# Mutating a minibinder against a cyanobacterial thioredoxin family protein

This site on a thioredoxin family protein from Cyanophyceae mixes hydrophobic side chains, exposed loop backbone and charges of both signs. A binder has to cover the greasy surfaces while offering partners to any polar groups it shields from water.

Target sequence: MMAMADLSWPALTLITRQGCCLCEGLQERLEALDPAPPLQCVDVDGDAQLQARFGLEVPVLMTASGEVLARVPPRLSGDRLADWLQRSLNSSNSA

Starting minibinder, 90 residues: SLRRRFRRLAREALGSPRAARIFERAFARVPGAERVFRYALRARSPRELRRLQERMRRLFLAAGLAREVSNVNAFFDWLREIHFNSPASD

Predicted starting complex, target first:
Amino acid sequence: MMAMADLSWPALTLITRQGCCLCEGLQERLEALDPAPPLQCVDVDGDAQLQARFGLEVPVLMTASGEVLARVPPRLSGDRLADWLQRSLNSSNSA
Amino acid sequence: SLRRRFRRLAREALGSPRAARIFERAFARVPGAERVFRYALRARSPRELRRLQERMRRLFLAAGLAREVSNVNAFFDWLREIHFNSPASD
């Protein structure tokens, strides 16, 4: 079944830290979506600008253009997470 | 007990028993954190809860636990959710 563009997520960047359980859990929940968004994971500690900006805030989810999305609410998974993500992306694209 | 309540809330906030155990162990090593948590349970506004979150973040930083601050953030996000943003359908 073809989702309209709706089955196809934009590529997202997930700012993470090695050993971060919150980061691992969010990644797992995002990867469990069907369809799952393409994720590029970036180590916050591997870039001084990222560390300065996000070191206390991981996990951080952002668009490929660099727009930081709202913090994912605790415990969202499955369809609720997909709905939340769609709304978050729609809000970031509003003009 | 206060410790038992913290453990339950941490499991809810972090969504993982493993993450909650790690966070609870860190919390136990932070001087003053228990008092801040006690006040947070009685916070009357999102603004008060934000101030207590900032205080907790500083306590964790002073204790050398900067890596745990993301768990503090998630924990206070959950407190805000259950105290001020609960769905009316409950």

The target presents Cys21, Leu22 and Glu24 on a helical surface, and Leu56, Glu57, Val58, Arg71, Pro74 and Arg75 on loops. Every mutation is made in the binder, on the best design so far. All structures and outcomes are computed, not measured.

## Asn73Phe

The Asn73Phe mutant is predicted to be a far weaker binder than the starting design. Asn73, on binder helix 5, hydrogen-bonds to target Glu57 and the backbone of target Leu56, and rests against target Arg71. A phenyl ring cannot make those bonds, which may explain why no reliable bound structure emerges.

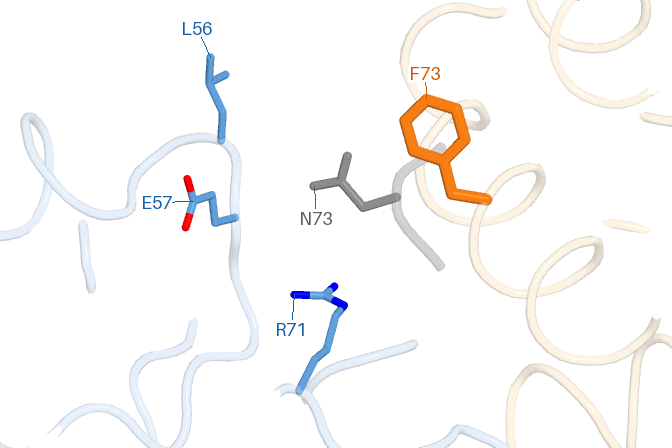
Asn73Phe near target Leu56, Glu57 and Arg71, with the old side chain gray, the new one orange and target residues blue. The close-ups each come from a single predicted structure, whose polar contacts are dashed; some don't hold up in repeat predictions, and the text doesn't count them.

## Asp77Ala

With Asp77Ala, predicted binding is greatly diminished. Binder Asp77, a turn along from Asn73, forms a salt bridge with target Arg71. Alanine removes the charge and leaves the docking uncertain, suggesting that this pair anchors helix 5.

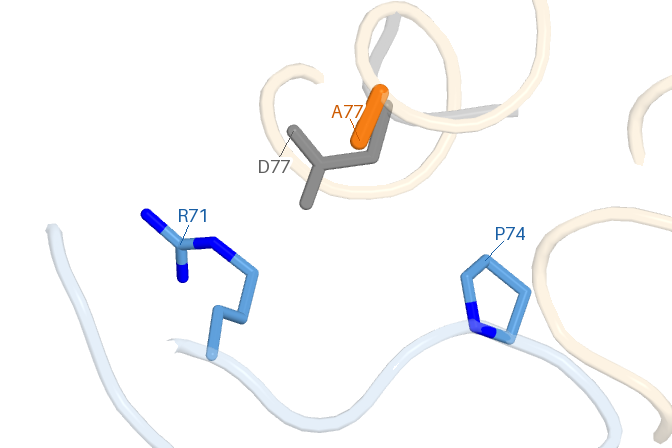
Asp77Ala laid onto the earlier design's pose, with target Arg71 and Pro74.

## Asn73Thr

Asn73Thr sharply weakens modelled binding. Threonine is polar, but its hydroxyl probably cannot reproduce the amide's hydrogen bonds to target Leu56 and Glu57. Its own contacts cannot be assigned reliably.

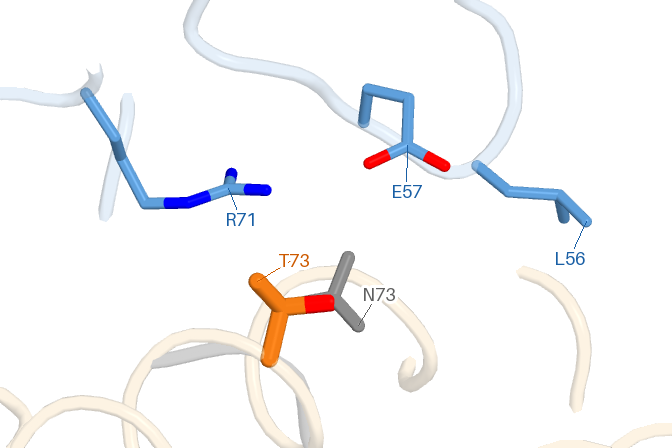
Asn73Thr laid onto the earlier design's pose, with target Leu56, Glu57 and Arg71.

## Ala19Leu

If Ala19Leu is introduced, the binder is expected to be a much looser partner. Ala19, on binder helix 2, sits against target Cys21. The mutant has no dependable placement, perhaps because leucine overfills a space suited to a methyl group.

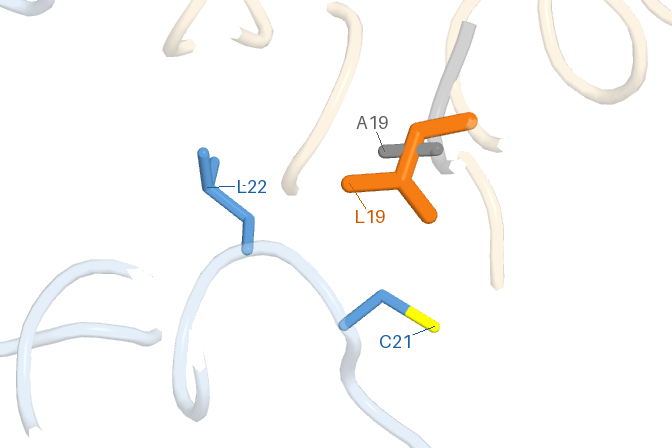
Ala19Leu beside target Cys21 and Leu22.

## Glu12Tyr

Computed binding after Glu12Tyr is worse than that of the best design so far. Glu12, on binder helix 1, has no lasting contact with the target, and the mutant's docking is uncertain. The contacts do not explain this loss.

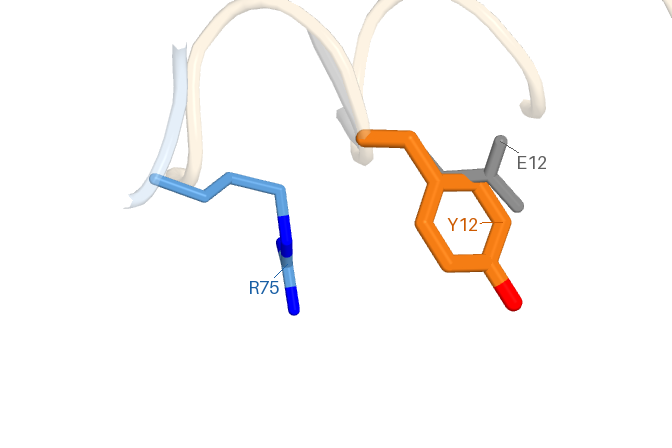
Glu12Tyr with target Arg75.

## Asp77Arg

The predicted outcome for Asp77Arg is a large loss. The acid that pairs with target Arg71 becomes a longer, positive side chain, and no convincing complex results. Repulsion may contribute, although alanine suggests that losing the acid is damaging enough.

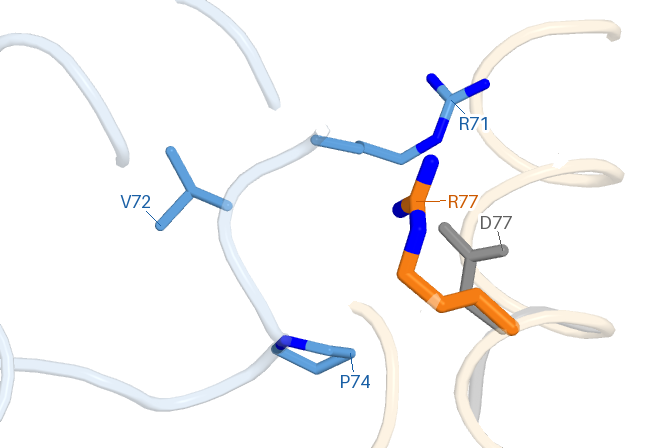
Asp77Arg laid onto the earlier design's pose, with target Arg71, Val72 and Pro74.

## Val69Ile

The Val69Ile mutant is modelled as a far weaker binder. Val69, on binder helix 5, makes hydrophobic contact with target Leu56. Isoleucine adds just one carbon, yet the binder can no longer be placed reliably, which suggests a snug fit here.

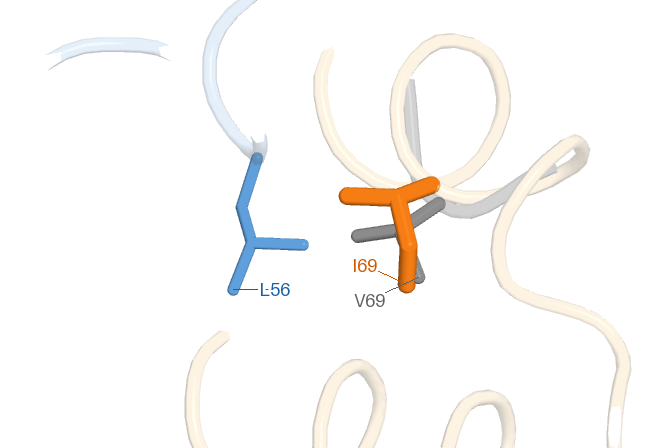
Val69Ile beside target Leu56.

## Ala19Trp

With Ala19Trp, computed binding falls steeply. A bulky indole replaces the methyl group touching target Cys21, and the bound arrangement becomes uncertain. As with leucine, crowding is the likely cause.

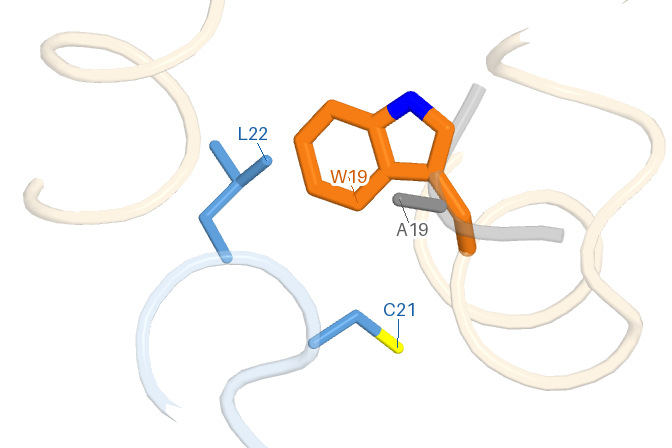
Ala19Trp beside target Cys21 and Leu22.

## Glu12Asp

Glu12Asp leaves predicted binding about unchanged. Neither acid contacts the target steadily, though elsewhere binder Asp77 gains packing against target Arg71. Set beside tyrosine, this hints that negative charge or polarity suits the position. Glu12 stays.

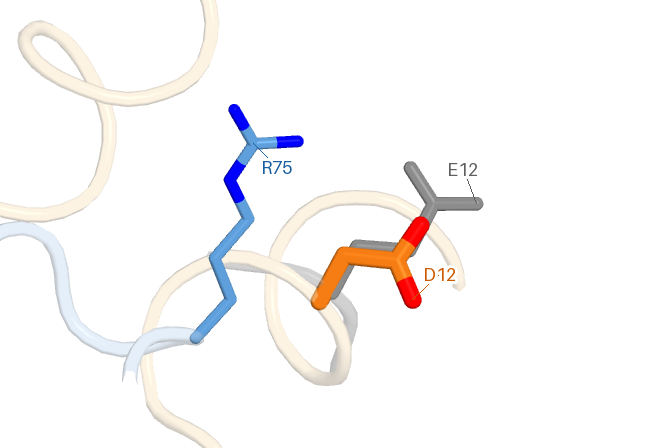
Glu12Asp with target Arg75.

## Asn73His

If Asn73His is introduced, the target is expected to hold the binder far more loosely. Histidine can donate and accept hydrogen bonds, but its ring probably fits target Leu56 and Glu57 less well than the compact amide does. No trustworthy complex emerges to confirm this.

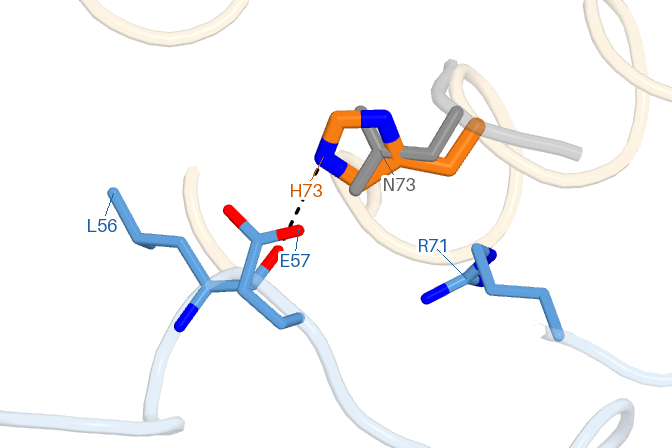
Asn73His near target Leu56, Glu57 and Arg71.

## Asn73Gln

Modelled binding after Asn73Gln is far worse than that of the best design so far. Glutamine keeps the amide but carries it one carbon farther out, and the docking becomes unreliable. The bonds to target Leu56 and Glu57 appear to need a particular reach.

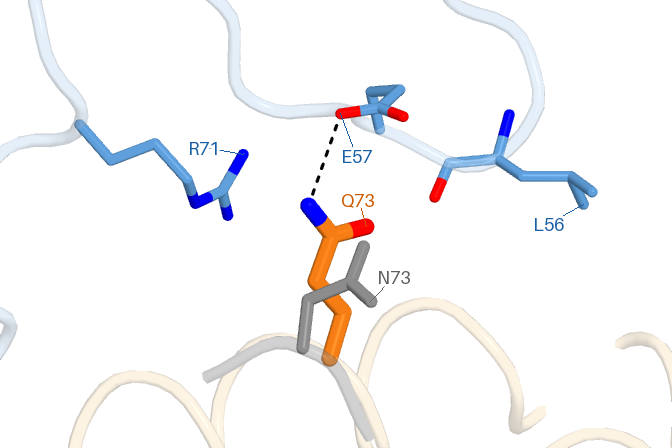
Asn73Gln near target Leu56, Glu57 and Arg71.

## Arg57Ala

The computed outcome for Arg57Ala is a heavy loss. Arg57, on binder helix 4, forms a salt bridge with target Glu57. Alanine has neither the reach nor the charge, and the lack of a well-defined complex suggests that this bridge is another anchor.

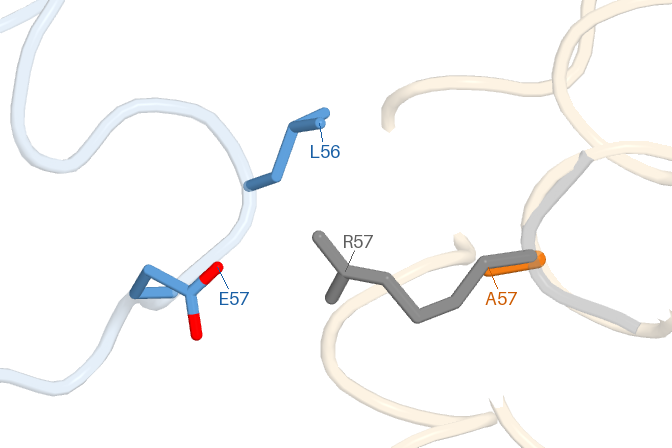
Arg57Ala laid onto the earlier design's pose, with target Leu56 and Glu57.

## Asn73Asp

The Asn73Asp mutant is predicted to bind far more weakly. Aspartate preserves asparagine's shape, but loses its hydrogen-bond donor and would put a negative charge beside target Glu57. Although its placement is uncertain, shape alone seems insufficient. The starting design remains the best design so far.

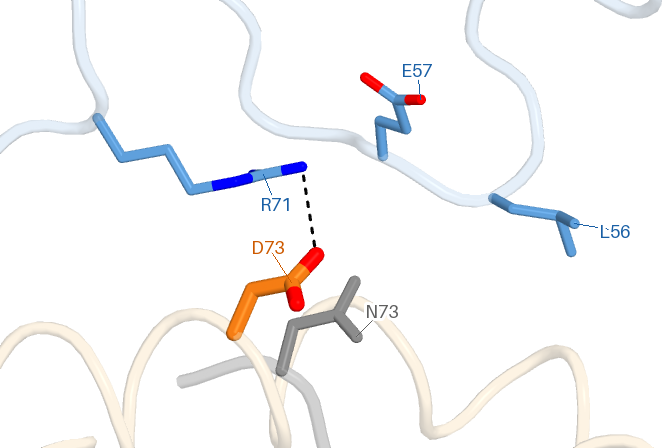
Asn73Asp near target Leu56, Glu57 and Arg71.

## Ile22Glu

With Ile22Glu, predicted binding is enhanced. Neither side chain at this position on binder helix 2 touches the target consistently, so the contacts do not account for the gain. Glutamate might suit contact with water better. The mutation is carried forward.

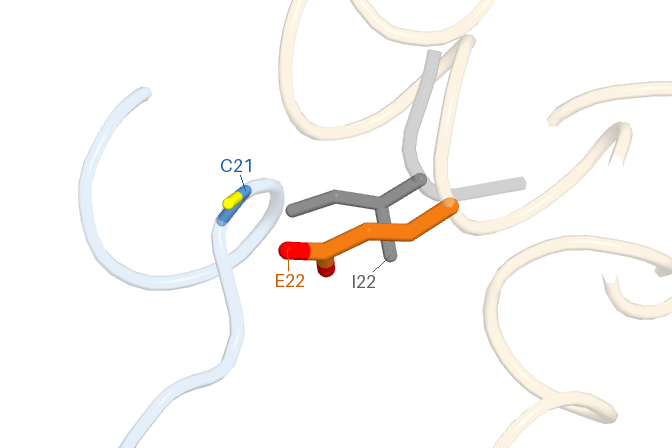
Ile22Glu with target Cys21.

## Asp77Ser

Asp77Ser greatly weakens computed binding. In the best design so far, binder Asp77 pairs with target Arg71 and also lies against target Pro74. Serine is polar but neutral, and gives no reliable complex. Together with alanine and arginine, it points to a need for negative charge.

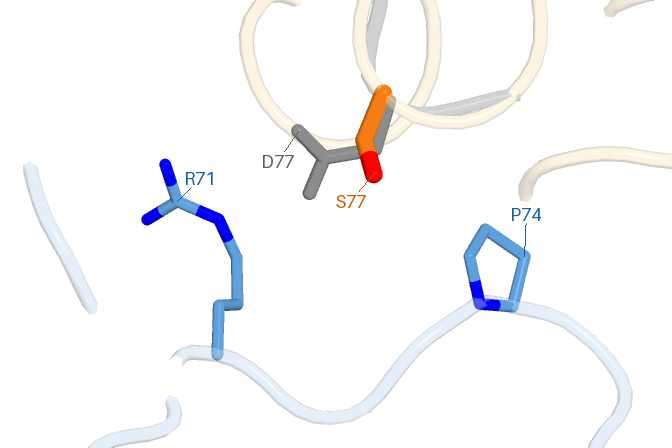
Asp77Ser laid onto the earlier design's pose, with target Arg71 and Pro74.

## Asn71His

If Asn71His is introduced, the binder is expected to be a tighter partner. Asn71, on binder helix 5, only grazes target Leu22, whereas histidine settles against it. The flat ring probably covers this hydrophobic side chain better. The gain comes despite a lost salt bridge between binder Arg67 and target Asp45, and the mutation is kept alongside Ile22Glu.

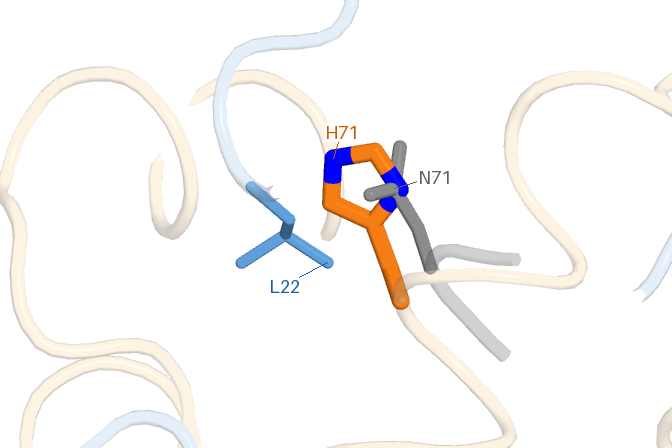
Asn71His beside target Leu22.

## Trp78Tyr

Modelled binding after Trp78Tyr is better than that of the best design so far. Either aromatic ring, on binder helix 5, lies against target Arg75. With tyrosine, binder Glu81 gains a salt bridge to that arginine, while binder Ser70 loses a hydrogen bond to the backbone of target Val58. The smaller ring may leave room for the new charge pair. This mutation is also carried forward.

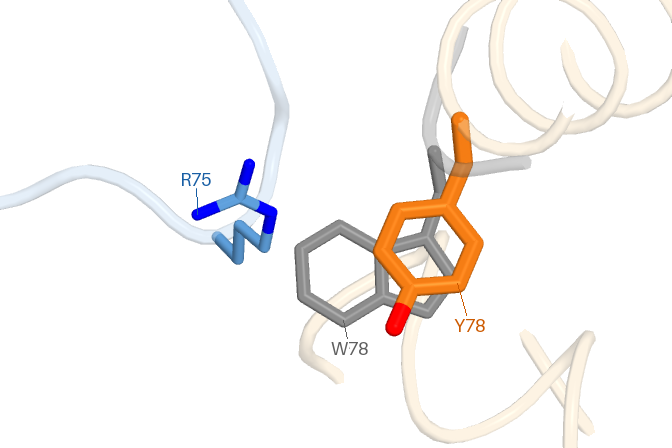
Trp78Tyr beside target Arg75.

## Arg18Lys

Against the best design so far, the predicted outcome for Arg18Lys is a wash. Arg18, on binder helix 2, touches target Cys21 and forms a salt bridge with target Glu24. Lysine keeps the first contact but loses the bridge, while binder Ala19 gains contact with target Leu22, possibly compensating. Arg18 stays.

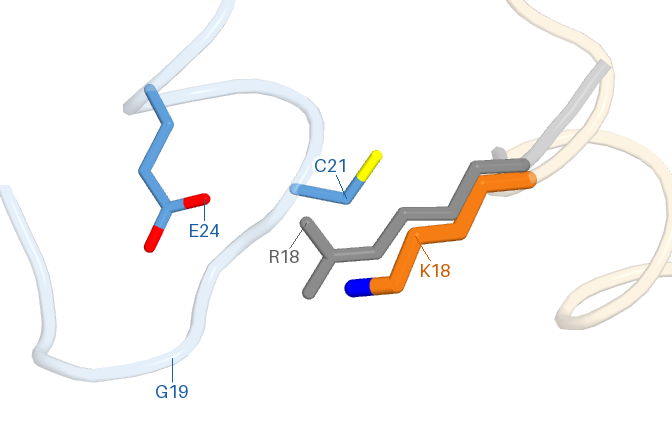
Arg18Lys near target Gly19, Cys21 and Glu24.

## Ile22Glu, Asn71His and Trp78Tyr together

The best design overall carries these three mutations. Its interface is modelled with confidence, and its predicted binding is far better than that of the start.

Final sequence: SLRRRFRRLAREALGSPRAAREFERAFARVPGAERVFRYALRARSPRELRRLQERMRRLFLAAGLAREVSHVNAFFDYLREIHFNSPASD

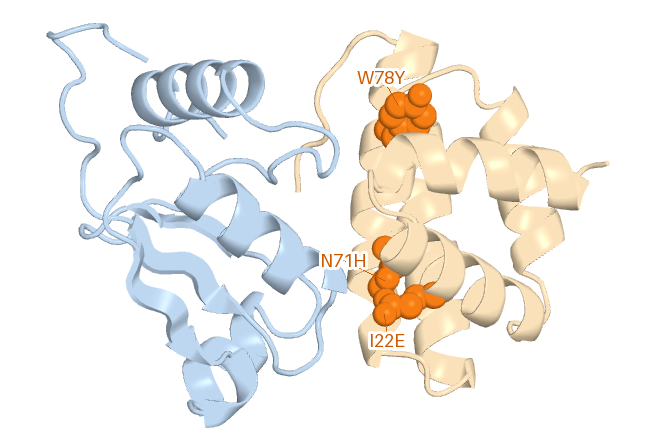
The final complex, with the target pale blue, the binder pale orange and the side chains changed by Ile22Glu, Asn71His and Trp78Tyr as orange spheres.

## What this target wants from a binder

The predictions favor closely matched polar partners for the target's loops. Binder position 73 prefers asparagine, apparently for a hydrogen-bond donor of suitable reach to the backbone of target Leu56. Binder Arg57 supplies a positive charge for target Glu57, and binder Asp77 a negative one for target Arg71.

Around this core, they favor binder Val69 against target Leu56, His71 against target Leu22, and Tyr78 against target Arg75. Binder Leu61, Leu14 and Glu81, respectively, support these contacts, though none is tested by mutation. Glutamate is preferred to isoleucine at binder position 22 for reasons that remain unclear, and binder positions 12 and 18 tolerate swaps that keep their charge.

The predictions argue against replacing binder Asn73, removing the charge from binder Arg57 or Asp77, placing tyrosine at binder position 12, or enlarging binder Ala19 or Val69.